Nanobody substitutions against a Bacteroidota SprT domain-containing protein

The target is an SprT domain-containing protein from Bacteroidota: MGDTLKFKHILSKYLPDDFVPYITDLIIQSDVKFKIVAPRRTKLGDFKAKGNESNKSQITINGDLNPYAFLITTLHELAHLYTFNKYKYKVRPHGKEWKREFSILLNPILIHDALPNELKFALEKSIQNLKASSCSDIHLSRVLKKYDPSKRTVSLEELDENTPFTINKKTYLKGKLRRTRYLCKEMSSGKSYLIHALAEVNKLE

The starting nanobody is: EVQLVESGGGLVQAGGSLRLSCVASGITSKRKILAWYRQPPGNERDWVATISESFKSVADSVKGRFTVSRDNAKNTLYLQMNSLEPEDTATYYCWDLFSQIWGQGTLVTVSS

Folding the sequences together gives this model.
Amino acid sequence: MGDTLKFKHILSKYLPDDFVPYITDLIIQSDVKFKIVAPRRTKLGDFKAKGNESNKSQITINGDLNPYAFLITTLHELAHLYTFNKYKYKVRPHGKEWKREFSILLNPILIHDALPNELKFALEKSIQNLKASSCSDIHLSRVLKKYDPSKRTVSLEELDENTPFTINKKTYLKGKLRRTRYLCKEMSSGKSYLIHALAEVNKLE
Amino acid sequence: EVQLVESGGGLVQAGGSLRLSCVASGITSKRKILAWYRQPPGNERDWVATISESFKSVADSVKGRFTVSRDNAKNTLYLQMNSLEPEDTATYYCWDLFSQIWGQGTLVTVSS
Repeated sequence: MGDTLKFKHILSKYLPDDFVPYITDLIIQSDVKFKIVAPRRTKLGDFKAKGNESNKSQITINGDLNPYAFLITTLHELAHLYTFNKYKYKVRPHGKEWKREFSILLNPILIHDALPNELKFALEKSIQNLKASSCSDIHLSRVLKKYDPSKRTVSLEELDENTPFTINKKTYLKGKLRRTRYLCKEMSSGKSYLIHALAEVNKLE
Repeated sequence: EVQLVESGGGLVQAGGSLRLSCVASGITSKRKILAWYRQPPGNERDWVATISESFKSVADSVKGRFTVSRDNAKNTLYLQMNSLEPEDTATYYCWDLFSQIWGQGTLVTVSS
């Protein structure tokens, strides 16, 4: 009871809202030790099977993932958990058994209206490819990256003319250079401002 | 020990309705994730629906016609099947995701 509310609250910060209930129920039912961790460069998630040192299996997921990458990475690691529960060490980590478990976990979300069609097709293709996991599937990785926030802090001079950008929650359209400043139009007000060429801005795309 | 017993199958005319039940015993977790699968004659088992405490989903092929539900007090999973078509003819199985236990199945035959 309390665990459900706690996990839903935490997971709502990381997952698409429509899938929070499903992932919450999976984590609680599996009784896995689930941790959201600081970003790691070498992996997006990790599964550690229970053994002599721990009576619970553990899943860790990087906290900086976009919501769809977080969803798919979590299901990837849960597929390892269910594969381990059924087969222990008798099978390859990303063999046909893992693919079957991953497919089972994906079924309820693949047909959900909240899942973007391009991602649905990439996942279906990844499942059909026995050589690829979600971590190593280049096409799936490219599709997932499209949902990363467009977050680039660059100097204003680096943008092309007529490129939108933000400063302090306000959106501007880059205009022409006037000495050391660009004439930029604020989109909400329609007013023009002279903004220094070296100003640090967030590029919109 | 987890046991799943399906019931409610039978012969029904196309366009008719049928409600399947799956009584689950030996389940100690309140958060069971249960599913319906079906196996058409000569084919593999196909996913039909999944339900948990907070989430439910049905396959595209039955969307709008089938509804999955549960009664926690009775420890029972239901599949309400409306507007049945001959292609829905199959043995229907209840399945528990965590234990990976299947029921024995209940046969549904839809005549034209």

All structures and binding effects here are model predictions, so experiments might show something different.

What does S52D+E53R do to the parent sequence, the best design so far? It is predicted to be severely damaging, and the parent is kept. In the binder's CDR2, Ser52 and the backbone of Glu53 hydrogen-bond to target Asp25, whereas the mutant has no reliable modelled pose. Asp52 may repel Asp25, though its effect cannot be separated from that of Arg53.

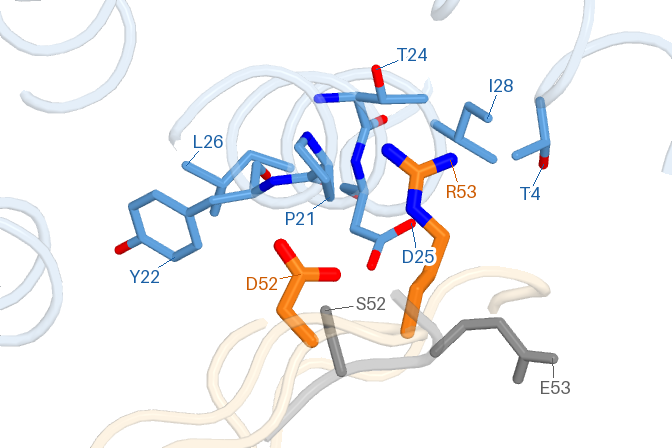
S52D+E53R laid onto the parent's pose, with old side chains gray, new ones orange and target residues, including Asp25, blue. These views use one predicted model apiece and draw its polar contacts as dashes; a bond that most other predictions lack is treated as absent in the text.

How does K30W, in CDR1, fare? It is predicted to be tolerated, with no clear gain, so Lys30 stays. Neither lysine nor tryptophan keeps a steady contact with the target, which probably explains why such different side chains are interchangeable.

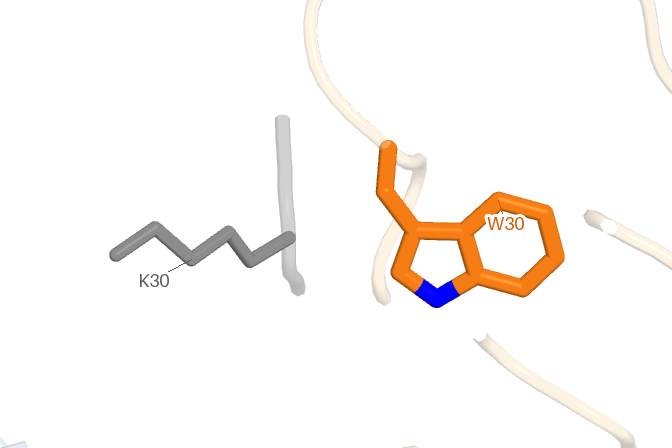
K30W with the parent laid onto the mutant's pose and no target residue near enough to draw.

What happens with S52R alone? The prediction is heavy damage, and Ser52 is retained. The serine rests against target Asp25 and hydrogen-bonds to it, but with arginine the binder cannot be placed confidently. Since a positive charge ought to suit aspartate, small size and hydrogen-bond geometry seem to matter more here.

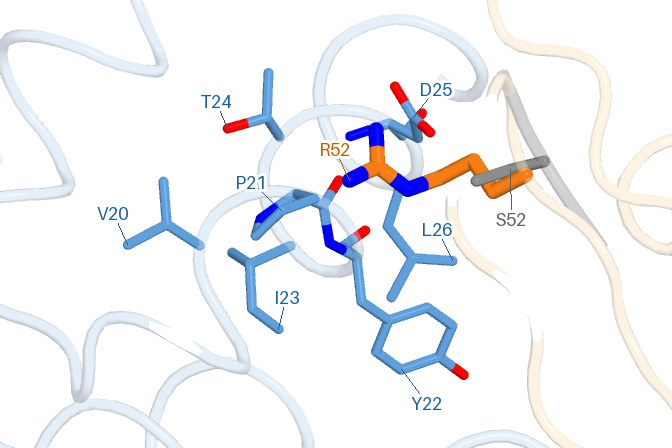
S52R on the parent's pose, near target Pro21, Tyr22 and Asp25.

What follows from S54V+S57K, both in CDR2? This pair is predicted to be very damaging and is dropped. Binder Ser54 hydrogen-bonds to target Lys8 and Asp25, and binder Ser57 to the backbone of target Pro108. The mutant finds no convincing pose. Both substitutions trade a hydroxyl for more bulk, and either could be responsible.

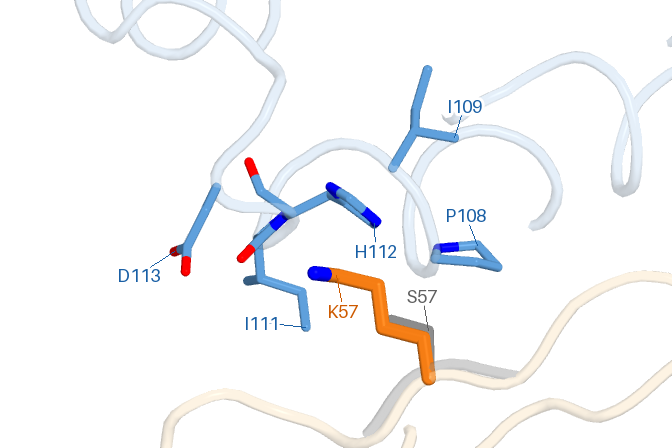
S57K on the parent's pose, beside target Pro108, Ile111 and His112.

How does S52K+S54F compare with the parent sequence? It too is predicted to be strongly damaging, so both serines remain. Their hydrogen bonds converge on target Asp25, and without them no dependable complex emerges. Lysine and phenylalanine plausibly crowd this close polar contact, though their shares of the loss are unknown.

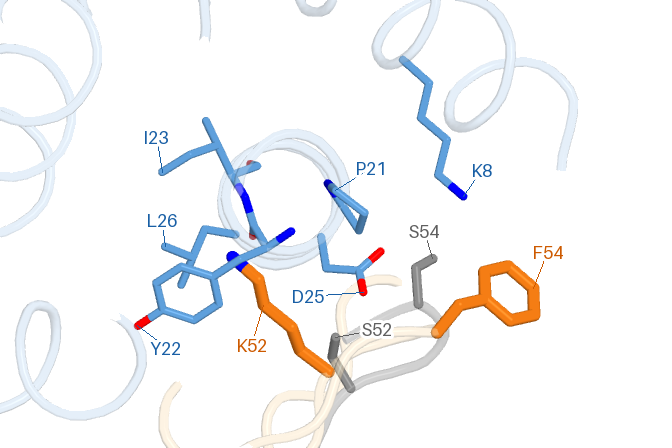
S52K+S54F on the parent's pose, with target Lys8, Pro21 and Asp25.

Does R31M, in CDR1, change the picture? It is predicted to be tolerated but no better, and is not adopted. Binder Arg31 hydrogen-bonds to target Thr4 and touches Ile28, while methionine makes no lasting contact. Elsewhere, binder Lys32 gains target Asp25, binder Ile33 trades target Gln29 for Tyr22, and binder Leu97 leaves target Tyr82. The arginine's contacts appear dispensable.

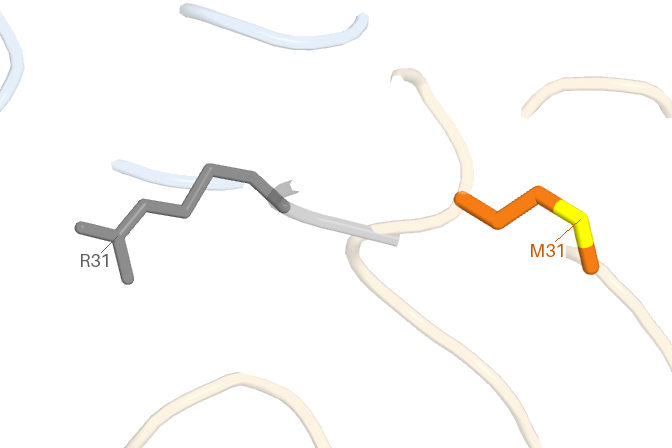
R31M with the parent laid onto the mutant's pose and no target residue within drawing range.

What is the effect of T50D, in CDR2? A large, damaging effect is predicted, leaving the parent sequence in place. Binder Thr50 lies against target Pro108, and the aspartate mutant has no trustworthy pose. Burying a charge against a nonpolar proline ring is a likely cost.

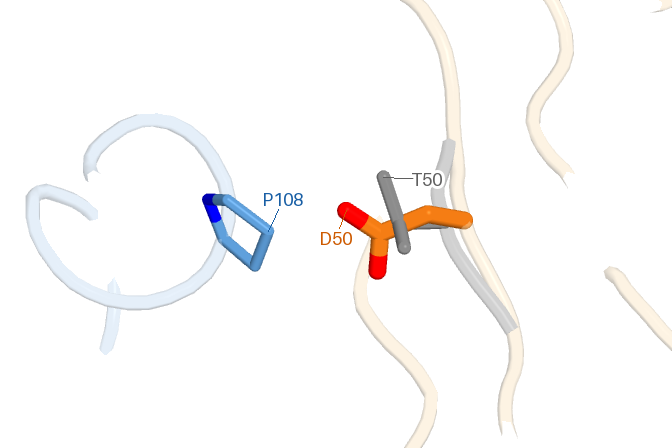
T50D on the parent's pose, next to target Pro108.

And F55L, in the same loop? It is predicted to be damaging, though more moderately, and Phe55 is kept. The binder's aromatic ring spans target Pro21, Tyr22, Pro108 and His112, while leucine reaches only Tyr22 and Pro108. Binder Ser52 also stops packing against target Asp25, and contact with target Ile111 passes from binder Asp60 to Ser57. Leucine seems too small to cover this broad patch.

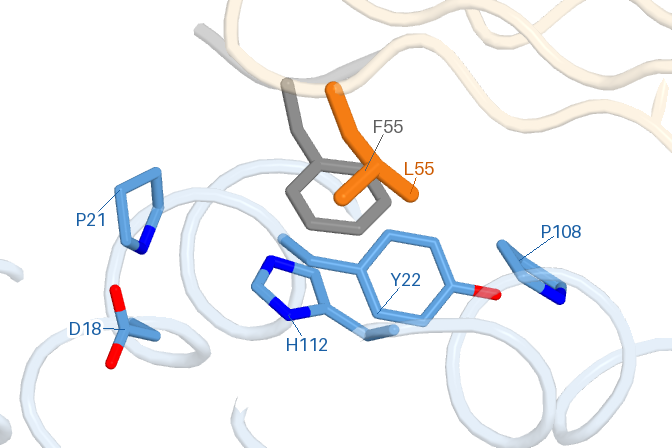
F55L among target Pro21, Tyr22, Pro108 and His112.

How does the binder respond to I33L, in CDR1? The substitution is predicted to be tolerated, without displacing the parent sequence. Binder Ile33 touches target Asp25, Leu26 and Gln29. Leucine keeps Asp25 and Leu26, adds Tyr22, and meets Gln29 through a backbone hydrogen bond instead. The site apparently accepts different aliphatic shapes.

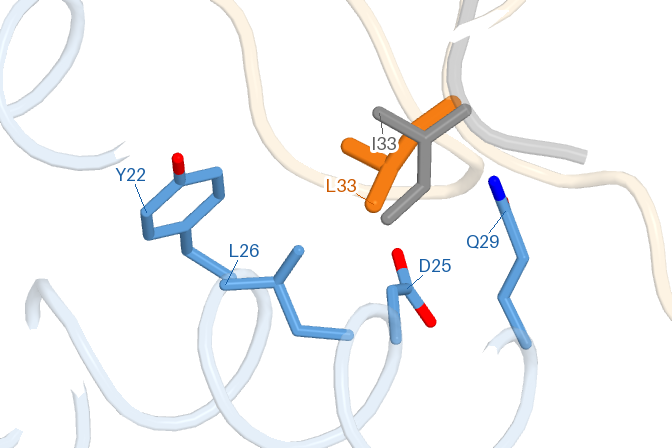
I33L beside target Tyr22, Asp25, Leu26 and Gln29.

What comes of S52K+D96N? The mutant is predicted to be highly damaging and is discarded. Binder Ser52 bonds to target Asp25, while Asp96 in CDR3 only grazes target Gln29, and changing both leaves no reliable pose. By analogy with S52R, lysine is the likelier cause, but D96N may contribute.

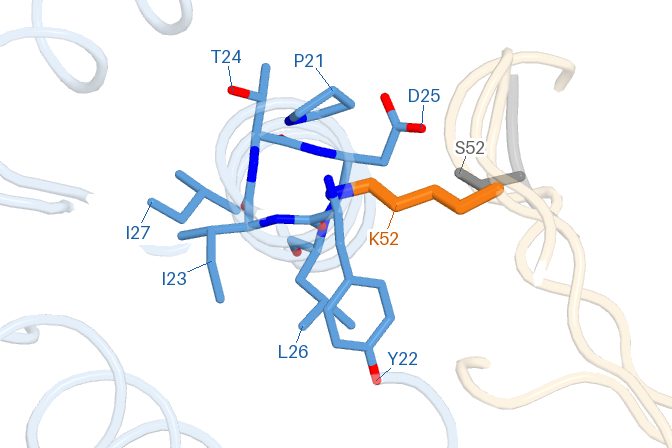
S52K on the parent's pose, near target Tyr22, Asp25 and Leu26.

Does E53Y make a difference? It is predicted to be tolerated and roughly neutral, so the parent sequence stands. Both glutamate and tyrosine hydrogen-bond to target Asp25 through the binder's backbone, which may be why the swap matters little. Binder Ser29 gains a hydrogen bond to target Gln29, and binder Leu97 loses touch with target Leu26.

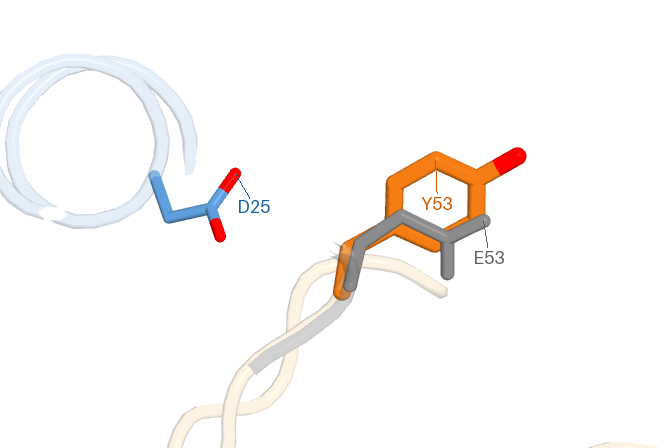
E53Y next to target Asp25.

What about S57Y alone? Here the prediction is severely damaging, and Ser57 stays. Tyrosine still touches target Pro108 and reaches His112, but it loses the serine's hydrogen bond to the Pro108 backbone. Target Asp25 also loses its packing with binder Ser52 and its bond to the Glu53 backbone. The large ring may shift CDR2 as a whole.

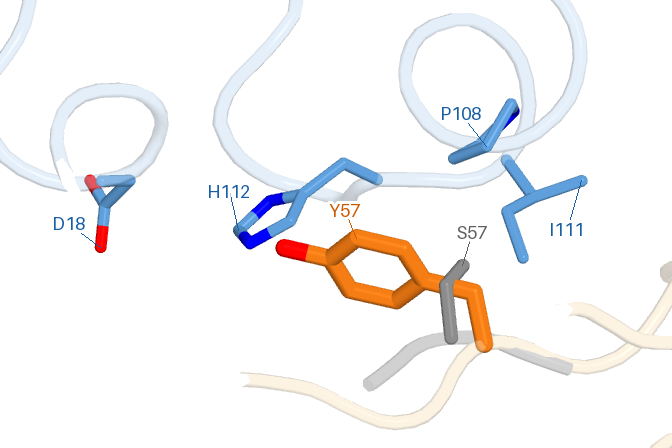
S57Y with target Pro108, Ile111 and His112.

How does T50I turn out? It is predicted to be very damaging and is not carried forward. Binder Thr50 sits against target Pro108, yet the more hydrophobic isoleucine yields no convincing complex. Together with T50D, this suggests that the site needs threonine's compact shape, its hydroxyl, or both.

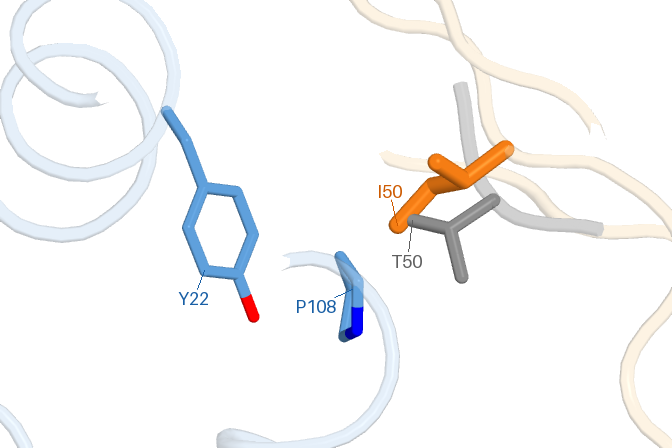
T50I on the parent's pose, near target Tyr22 and Pro108.

What does E53P do? It is predicted to be strongly advantageous, and this mutant becomes the parent sequence. Proline rests against target Asp25 in place of the backbone hydrogen bond, while binder Trp95 and Leu97 lose contact with target Ile104 and Leu26, respectively. These contacts do not explain the gain. Proline may hold CDR2 in a suitable shape; removing the negative charge seems insufficient, because E53Y does that too.

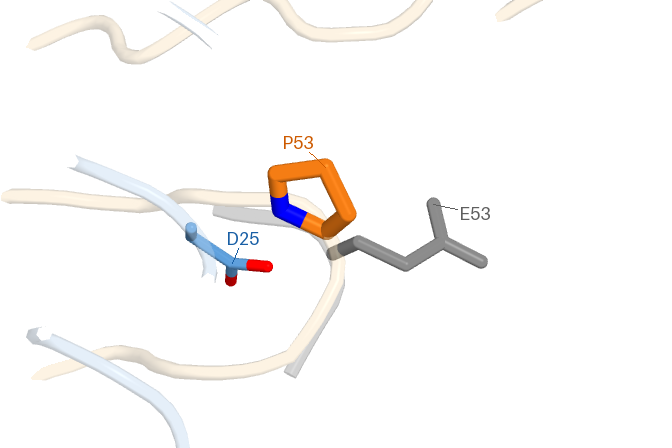
E53P next to target Asp25.

With Pro53 in place, how does I33V+L97Q fare? The pair is predicted to be advantageous, and both substitutions are kept. Binder Val33 retains target Asp25, Leu26 and Gln29, adding a backbone hydrogen bond to Gln29. In CDR3, Gln97 keeps target Tyr82 but gives up Leu105. Binder Lys32 and Trp95 gain contact with target Gln29 and Ile104, respectively, and binder Gln100 bonds to the Tyr82 backbone. Meanwhile, binder Arg31 leaves target Gln29, and binder Ser54 loses a hydrogen bond to target Asp25. The loops may settle more favorably overall, but neither substitution can be credited alone.

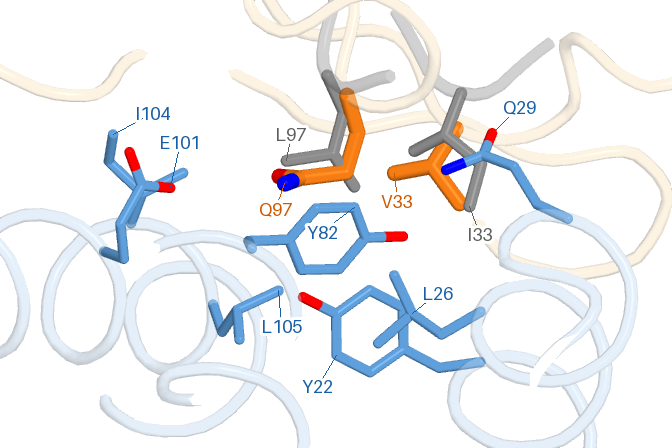
I33V+L97Q with target Leu26, Gln29, Tyr82 and Leu105.

The best design overall, I33V+E53P+L97Q, is predicted to be far better than the starting nanobody: EVQLVESGGGLVQAGGSLRLSCVASGITSKRKVLAWYRQPPGNERDWVATISPSFKSVADSVKGRFTVSRDNAKNTLYLQMNSLEPEDTATYYCWDQFSQIWGQGTLVTVSS

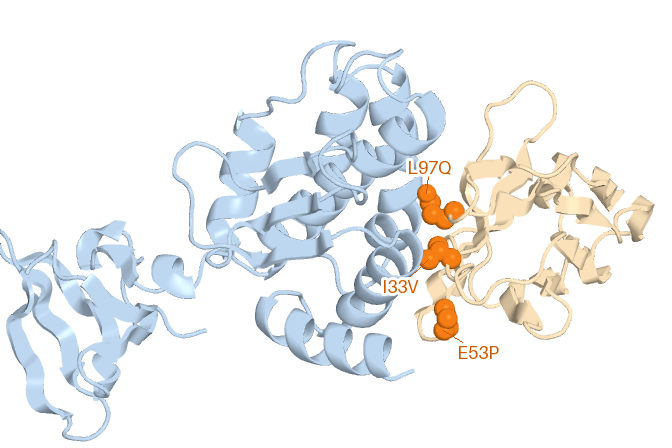
The final complex, with the target pale blue, the binder pale orange and the side chains of I33V+E53P+L97Q as orange spheres.

Against this target, the predictions favor a closely fitting CDR2 with small hydroxyl-bearing side chains: Thr50 and Ser57 at target Pro108, and Ser52 at target Asp25. Binder Ser54, bonded to target Lys8, probably belongs with them, although it is never changed alone. The same loop does best with proline at 53 and a broad aromatic ring at 55.

Around that core, the modelled interface sets an aliphatic binder residue at 33 against target Leu26 and Gln29. In the framework, Trp47 covers target Asn107, Pro108 and Ile111, Tyr37 bonds to target Asn107, and Lys63 pairs with target Asp113. CDR3 supplies aromatic Trp95 and Phe98 for target Ile104 and Gln29, with polar Gln97 and Gln100 at target Tyr82. Binder positions 30 and 31 look permissive. The predictions argue against shrinking Phe55 and, above all, against adding bulk or charge at binder positions 50, 52 and 57.